# Minibinder design review: a bacterial MazG domain

The target is a bacterial NTP pyrophosphohydrolase MazG putative catalytic core domain-containing protein.

Target sequence: MRTMPAVNQVASDQSQILPFQERVQPWMMACFGQAIADDRIERNHRFLEEALELVQACGCTREECLQLVDYVFGRAVGEPPQEAGGVMVTLAALCLANGLDMHDAGEIELSRVWGKIEQIRAKQAAKPRGSVLPVAPSYSAVEEDRDKP

Starting binder: NSGYTVEEQLRMIAEKVFGESKYAGEVTPEDIDELVELSLRMLKKYGMTVEQMKAVLENLAEKNPISEVISIFRKMLQ

In silico complex, binder last:
Amino acid sequence: MRTMPAVNQVASDQSQILPFQERVQPWMMACFGQAIADDRIERNHRFLEEALELVQACGCTREECLQLVDYVFGRAVGEPPQEAGGVMVTLAALCLANGLDMHDAGEIELSRVWGKIEQIRAKQAAKPRGSVLPVAPSYSAVEEDRDKP
Amino acid sequence: NSGYTVEEQLRMIAEKVFGESKYAGEVTPEDIDELVELSLRMLKKYGMTVEQMKAVLENLAEKNPISEVISIFRKMLQ
Repeated sequence: MRTMPAVNQVASDQSQILPFQERVQPWMMACFGQAIADDRIERNHRFLEEALELVQACGCTREECLQLVDYVFGRAVGEPPQEAGGVMVTLAALCLANGLDMHDAGEIELSRVWGKIEQIRAKQAAKPRGSVLPVAPSYSAVEEDRDKP
Repeated sequence: NSGYTVEEQLRMIAEKVFGESKYAGEVTPEDIDELVELSLRMLKKYGMTVEQMKAVLENLAEKNPISEVISIFRKMLQ
């Protein structure tokens, strides 16, 4: 049971192995270690950046994102467990609408980022602590960081 | 990859990684034994390869003595 099937055949059997969330933990230890993994501010920034990249890829505009920021932060603060559940449900719905398999995409990405540990560690080491951005901003828009931490 | 078992490979990795770390003076044979056992359990629980475990140990040993890595693994295995 501990042997994972080949990636190209995992779509229906992933739930029989340790839950995905737990399988992210050793990768976080390989890239960052406990202190950075537990940095809640850093976790907020990395999650939000990836979410914005996803909706951008799905056709959401900058103007729509800015309107939603104002909408969300003009309302009362929710509870993390309920909001995390909402993120999961709406991510699944977004994937369905775009013909994506949420589980398959996650497994492919986790496998991919295990192969990029050195690059990810170097990027983290160059970053100012507490920064919203993964690297110091430059005035040129030519280079964009497309890698997913 | 070699004629070594997974346990033997993990032991060699743990001894090298922590014996070469800046916390090498805090390593005991008992700590190595425990870390190897926990590492075997980590491989089983998380479906990891030995190479992935090596990457974890290398990264954690840069900033943590072996006793702290043991503590981290115990919590992850709970």

All structures and binding outcomes here are computer predictions, not measurements.

## Binder helices 2 and 3 and their connecting loop

Round 1 makes the swap Q52->I in binder helix 3, and it comes out far behind the starting design in the prediction. Q52 rests against target W114, whereas the isoleucine variant cannot be placed reliably on the target. A shorter, branched side chain may be unable to lie along the indole ring as glutamine does.

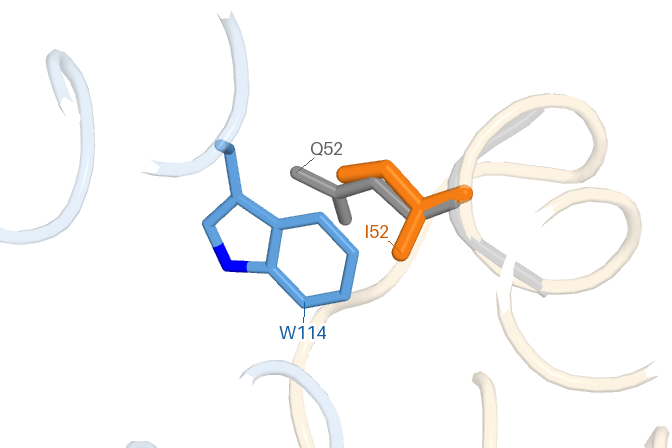
Q52->I near target W114, with the variant overlaid on the earlier pose; the old side chain is gray, the new one orange and the target's residues blue. Throughout, dashed lines are the polar contacts of just the one model drawn; the text counts only contacts that most of the models share.

Round 2, K45->M in helix 2, is predicted to strengthen binding. Both side chains touch L18 in a target loop, but M45 adds a backbone-to-backbone hydrogen bond with it. An uncharged, flexible side chain plausibly settles better against leucine, bringing the main chains together. Binder Y46 gains contact with target R23 and binder M48 with W114, while Y46 loses its hydrogen bond to Q25 and binder V56 leaves M29. This becomes the best design so far.

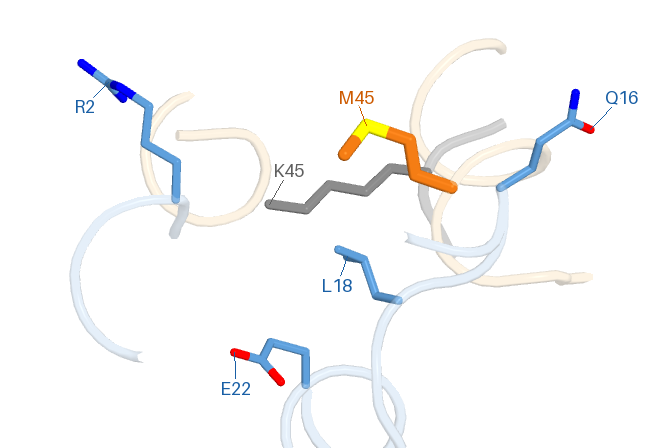
K45->M with target R2, Q16, L18 and E22.

In round 3, Q52->S is predicted to weaken binding sharply. The contact with target W114 gives way to a complex with no dependable arrangement. Serine is polar like glutamine but probably too short to cover the ring.

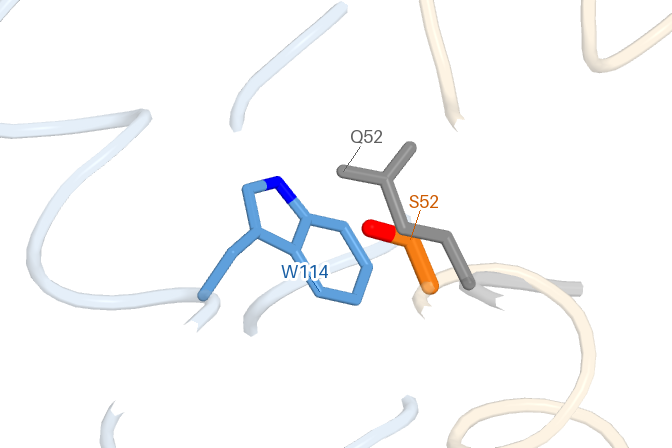
Q52->S beside target W114.

Round 4 tries M48->Q in the loop between helices 2 and 3, and the variant falls far behind in the prediction. Methionine touches both P26 and W114 of the target, while glutamine keeps only P26. The two are similar in length, which suggests that spanning these rings takes a nonpolar side chain.

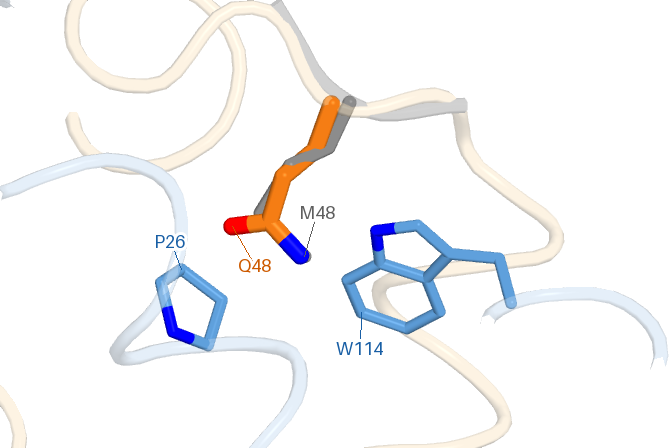
M48->Q with target P26 and W114.

## Around target M29

With L60->F in helix 3, round 5 comes out behind in the prediction. Leucine and phenylalanine both lie against target M29, so the contacts do not explain the loss. The rigid ring may simply fit less comfortably.

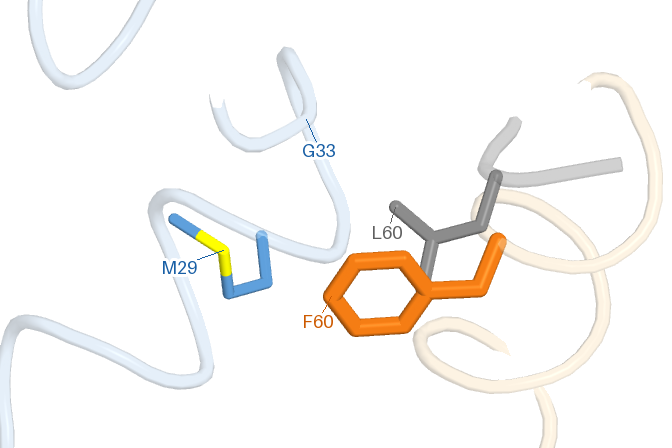
L60->F with target M29 and G33.

Round 6 brings I72->M to helix 4 and comes out ahead in the prediction. I72 only grazes target M29 and Q34, and M72 has no lasting contact with the target. Elsewhere, binder V56 regains M29 and binder N59 adds a hydrogen bond to the backbone of target F32. The benefit therefore looks indirect, perhaps through better seating of helix 3. M72 joins M45 in the best design so far.

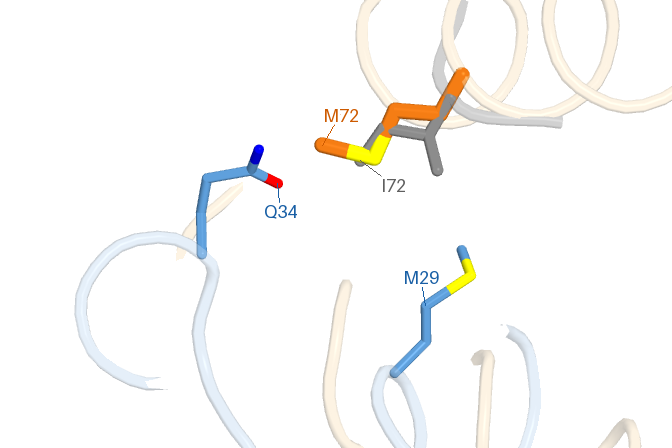
I72->M with target M29 and Q34.

Round 7, S71->D in helix 4, leaves predicted binding about the same. The binder's pose shifts, but neither serine nor aspartate makes sustained contact with the target, which may be why the added charge matters little. S71 stays.

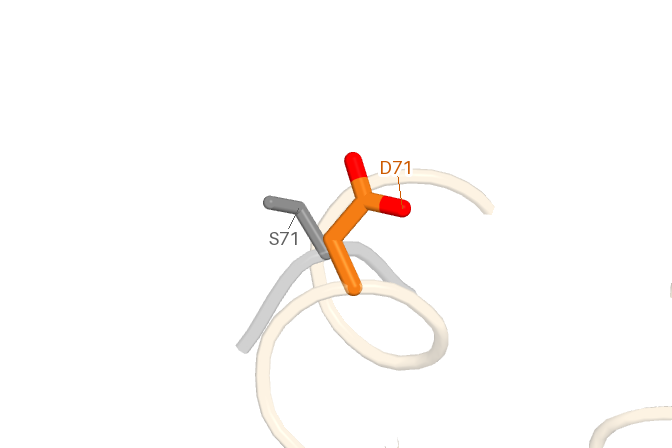
S71->D, with no target residue near enough to show.

For round 8, V56->M in helix 3 is predicted to weaken binding. Valine sits among target P26, M29, A30 and W114, and methionine loses W114. Binder N59 also loses its hydrogen bond to F32, and binder M76 comes off M29. The longer side chain probably crowds a site that valine already fills.

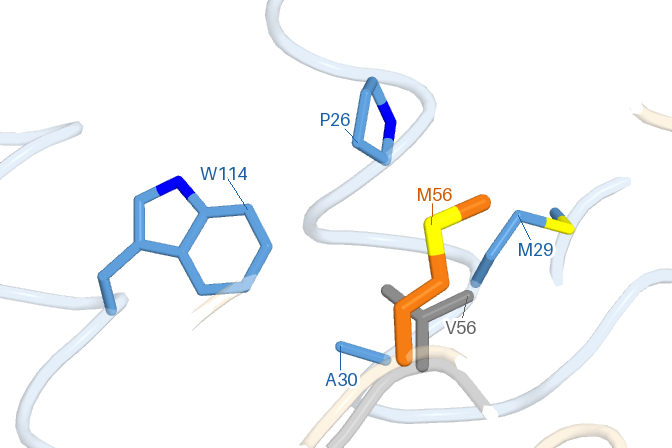
V56->M among target P26, M29, A30 and W114.

## The target surface from L18 to W114

Round 9 tests Y46->W in helix 2, and the prediction puts it far behind the best design so far. Tyrosine lies across target L18, E22, R23 and P26. Tryptophan keeps L18, R23 and P26 and hydrogen-bonds to the E22 backbone, but the pose shifts. The larger ring seems to fit only by moving the binder, at a cost the new bond does not repay.

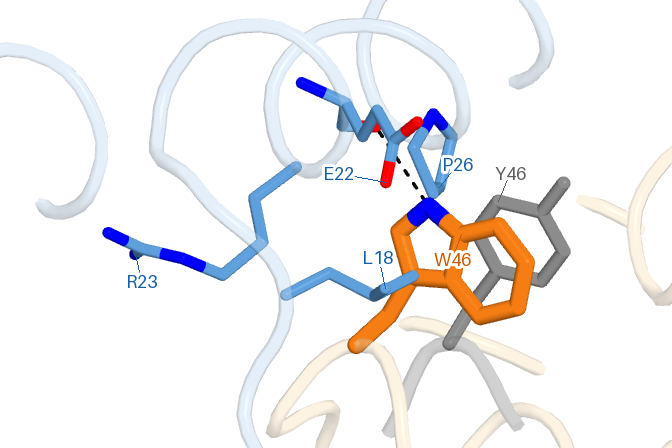
Y46->W with target L18, E22, R23 and P26.

In round 10, V56->A is predicted to weaken binding greatly. Of valine's partners, alanine retains only target W114. Binder N59 loses its contact with A30 and its hydrogen bonds to the M29 and F32 backbones. New contacts from binder N59, L60 and M72 to target I117, A30 and M29, respectively, do not compensate. Together with round 8, this suggests a site sized for valine, which alanine underfills.

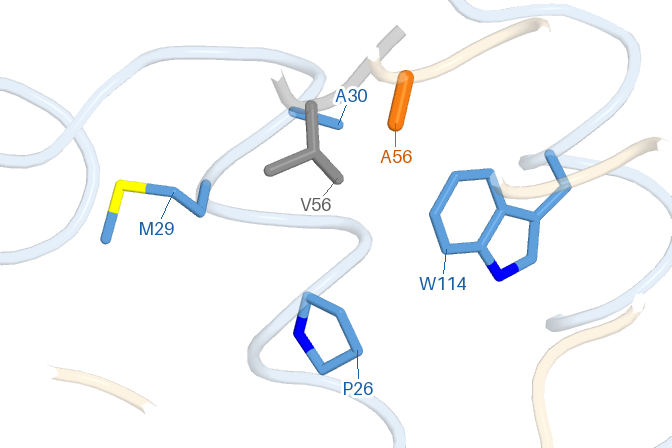
V56->A among target P26, M29, A30 and W114.

Q52->R, in round 11, lands far behind in the prediction. Arginine still touches target W114, but the pose shifts, binder V56 loses M29, and binder N59 loses its bond to F32. Although arginine often stacks well on tryptophan, its length or charge appears to unsettle helix 3 here.

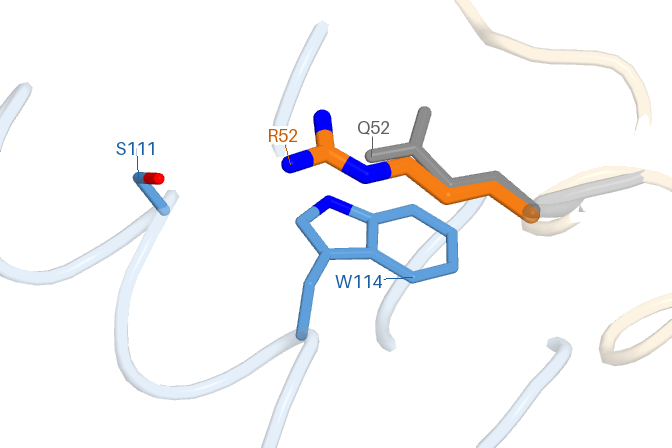
Q52->R with target S111 and W114, the old binder overlaid on the new pose.

Round 12 swaps Y46->V, and predicted binding weakens severely. Where tyrosine spans target L18 through P26, the valine variant finds no trustworthy pose. A small nonpolar side chain presumably cannot cover so broad a patch.

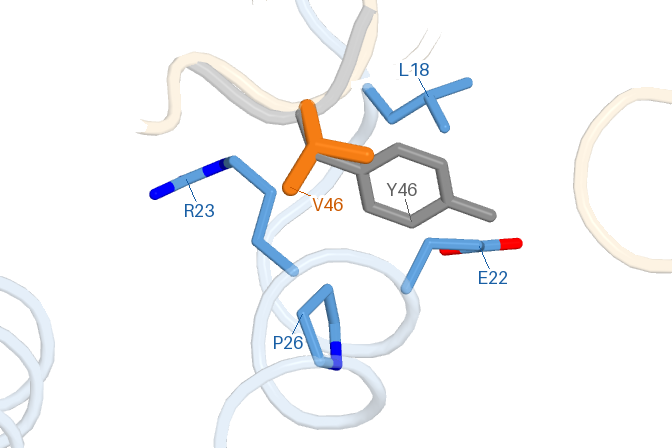
Y46->V with target L18, E22, R23 and P26, the variant overlaid on the earlier pose.

Round 13 restores the starting lysine with M45->K and comes out far behind in the prediction. M45 provides side-chain and backbone contact with target L18, and without it the binder's placement becomes uncertain. This supports round 2, though it is unclear why lysine allows a defined pose in the start but not alongside M72.

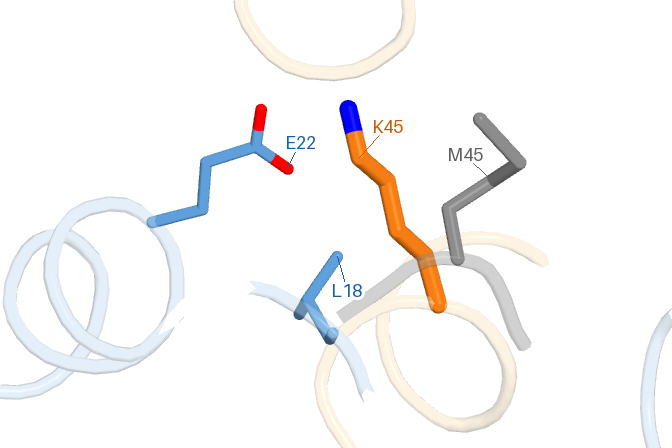
M45->K with target L18 and E22.

In round 14, Y46->E is predicted to weaken binding drastically, and no reliable complex emerges. Glutamate gives up the ring that covers target L18 and P26 and would put a negative charge near target E22. With tryptophan and valine also behind, the patch seems to prefer a ring of tyrosine's size.

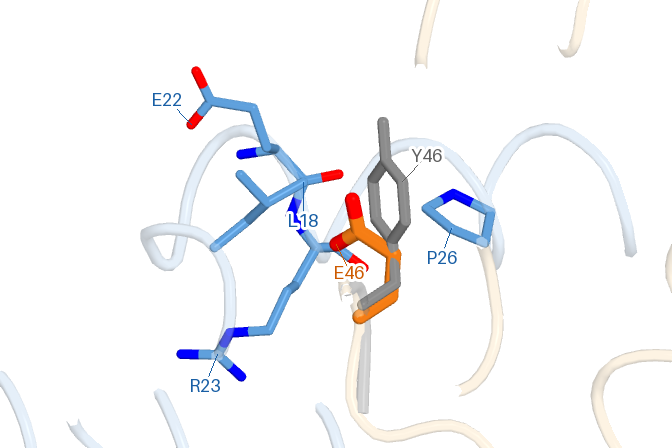
Y46->E with target L18, E22, R23 and P26, the variant overlaid on the earlier pose.

Round 15, Q52->E, comes out behind in the prediction, though less severely than the other swaps at this position. Glutamate keeps the contact with target W114, but binder V56 loses M29 and binder N59 loses its bond to F32. Since glutamate is nearly glutamine's shape, the series suggests that both shape and a neutral amide matter.

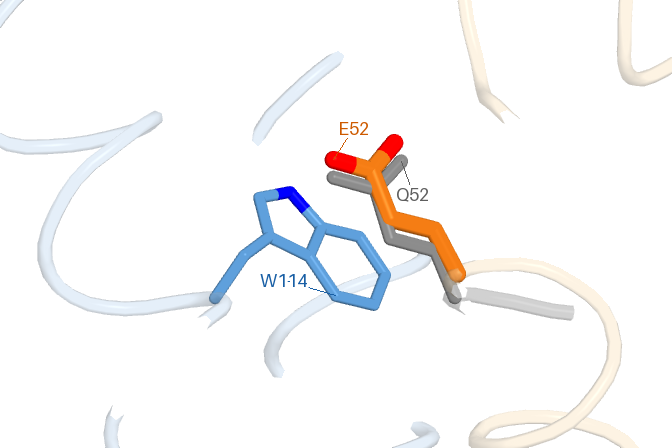
Q52->E beside target W114.

## The ends of binder helices 3 and 2

Round 16 reverses a charge in helix 3 with K63->E and is predicted to strengthen binding. Neither residue touches the target consistently, so direct contacts offer no explanation. One possibility is longer-range electrostatics, since the neighbouring binder residue E62 can pair with the positive R121 of the target. E63 is carried into the best design so far.

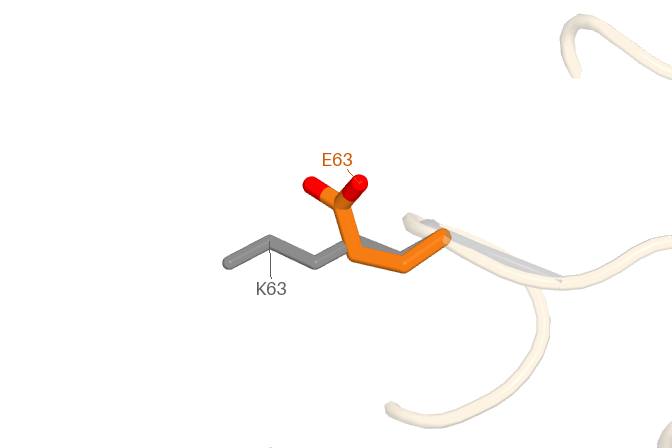
K63->E, with the old binder overlaid on the new pose and no target residue near enough to show.

Round 17 repeats M45->K, now with E63 present, and it trails by a wide margin in the prediction. Lysine still touches target L18, but the backbone hydrogen bond disappears. Binder N59 gains contact with R121 yet loses its bond to F32, while binder V56 leaves W114 and binder F73 leaves M29. Position 45 thus appears to influence how the whole binder sits, and methionine stays.

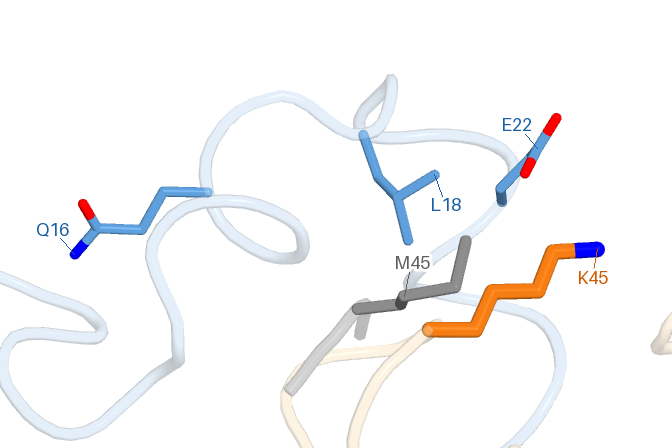
M45->K with target Q16, L18 and E22.

## What the target wants from a binder

The best design overall carries K45->M + I72->M + K63->E. It comes out far ahead of the start in the prediction, with a confidently modelled interface.

Final binder: NSGYTVEEQLRMIAEKVFGESKYAGEVTPEDIDELVELSLRMLKMYGMTVEQMKAVLENLAEENPISEVISMFRKMLQ

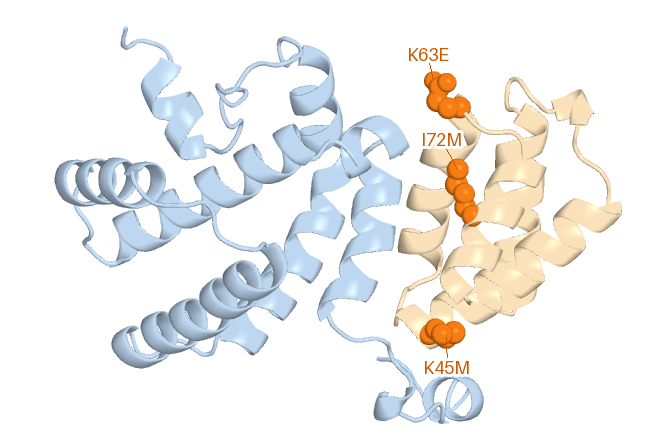
The final complex, with the target in pale blue, the binder in pale orange and the side chains that differ from the start as orange spheres.

The predictions favor a closely fitted, largely nonpolar surface over the target's P26–A30 helix, flanked by L18 and W114. On the L18 side, they favor an uncharged methionine at binder position 45, with its backbone hydrogen bond, and a tyrosine-sized ring at 46. Toward W114, they favor nonpolar M48, neutral Q52 and compact V56.

Binder L60, F73 and M76 gather around target M29. Binder N59 hydrogen-bonds to the M29 and F32 backbones and to R121, which also forms a salt bridge with binder E62. Positions 59, 62, 73 and 76 are never swapped, so their importance is inferred from contacts alone, though the N59 bond to F32 vanishes in several variants that fall behind. Away from direct contact, the predictions favor M72 and E63 and are indifferent between serine and aspartate at 71.

They argue against lysine at 45, a larger ring or a non-aromatic replacement at 46, glutamine at 48, shorter or charged residues at 52, growing or shrinking V56, and phenylalanine at 60.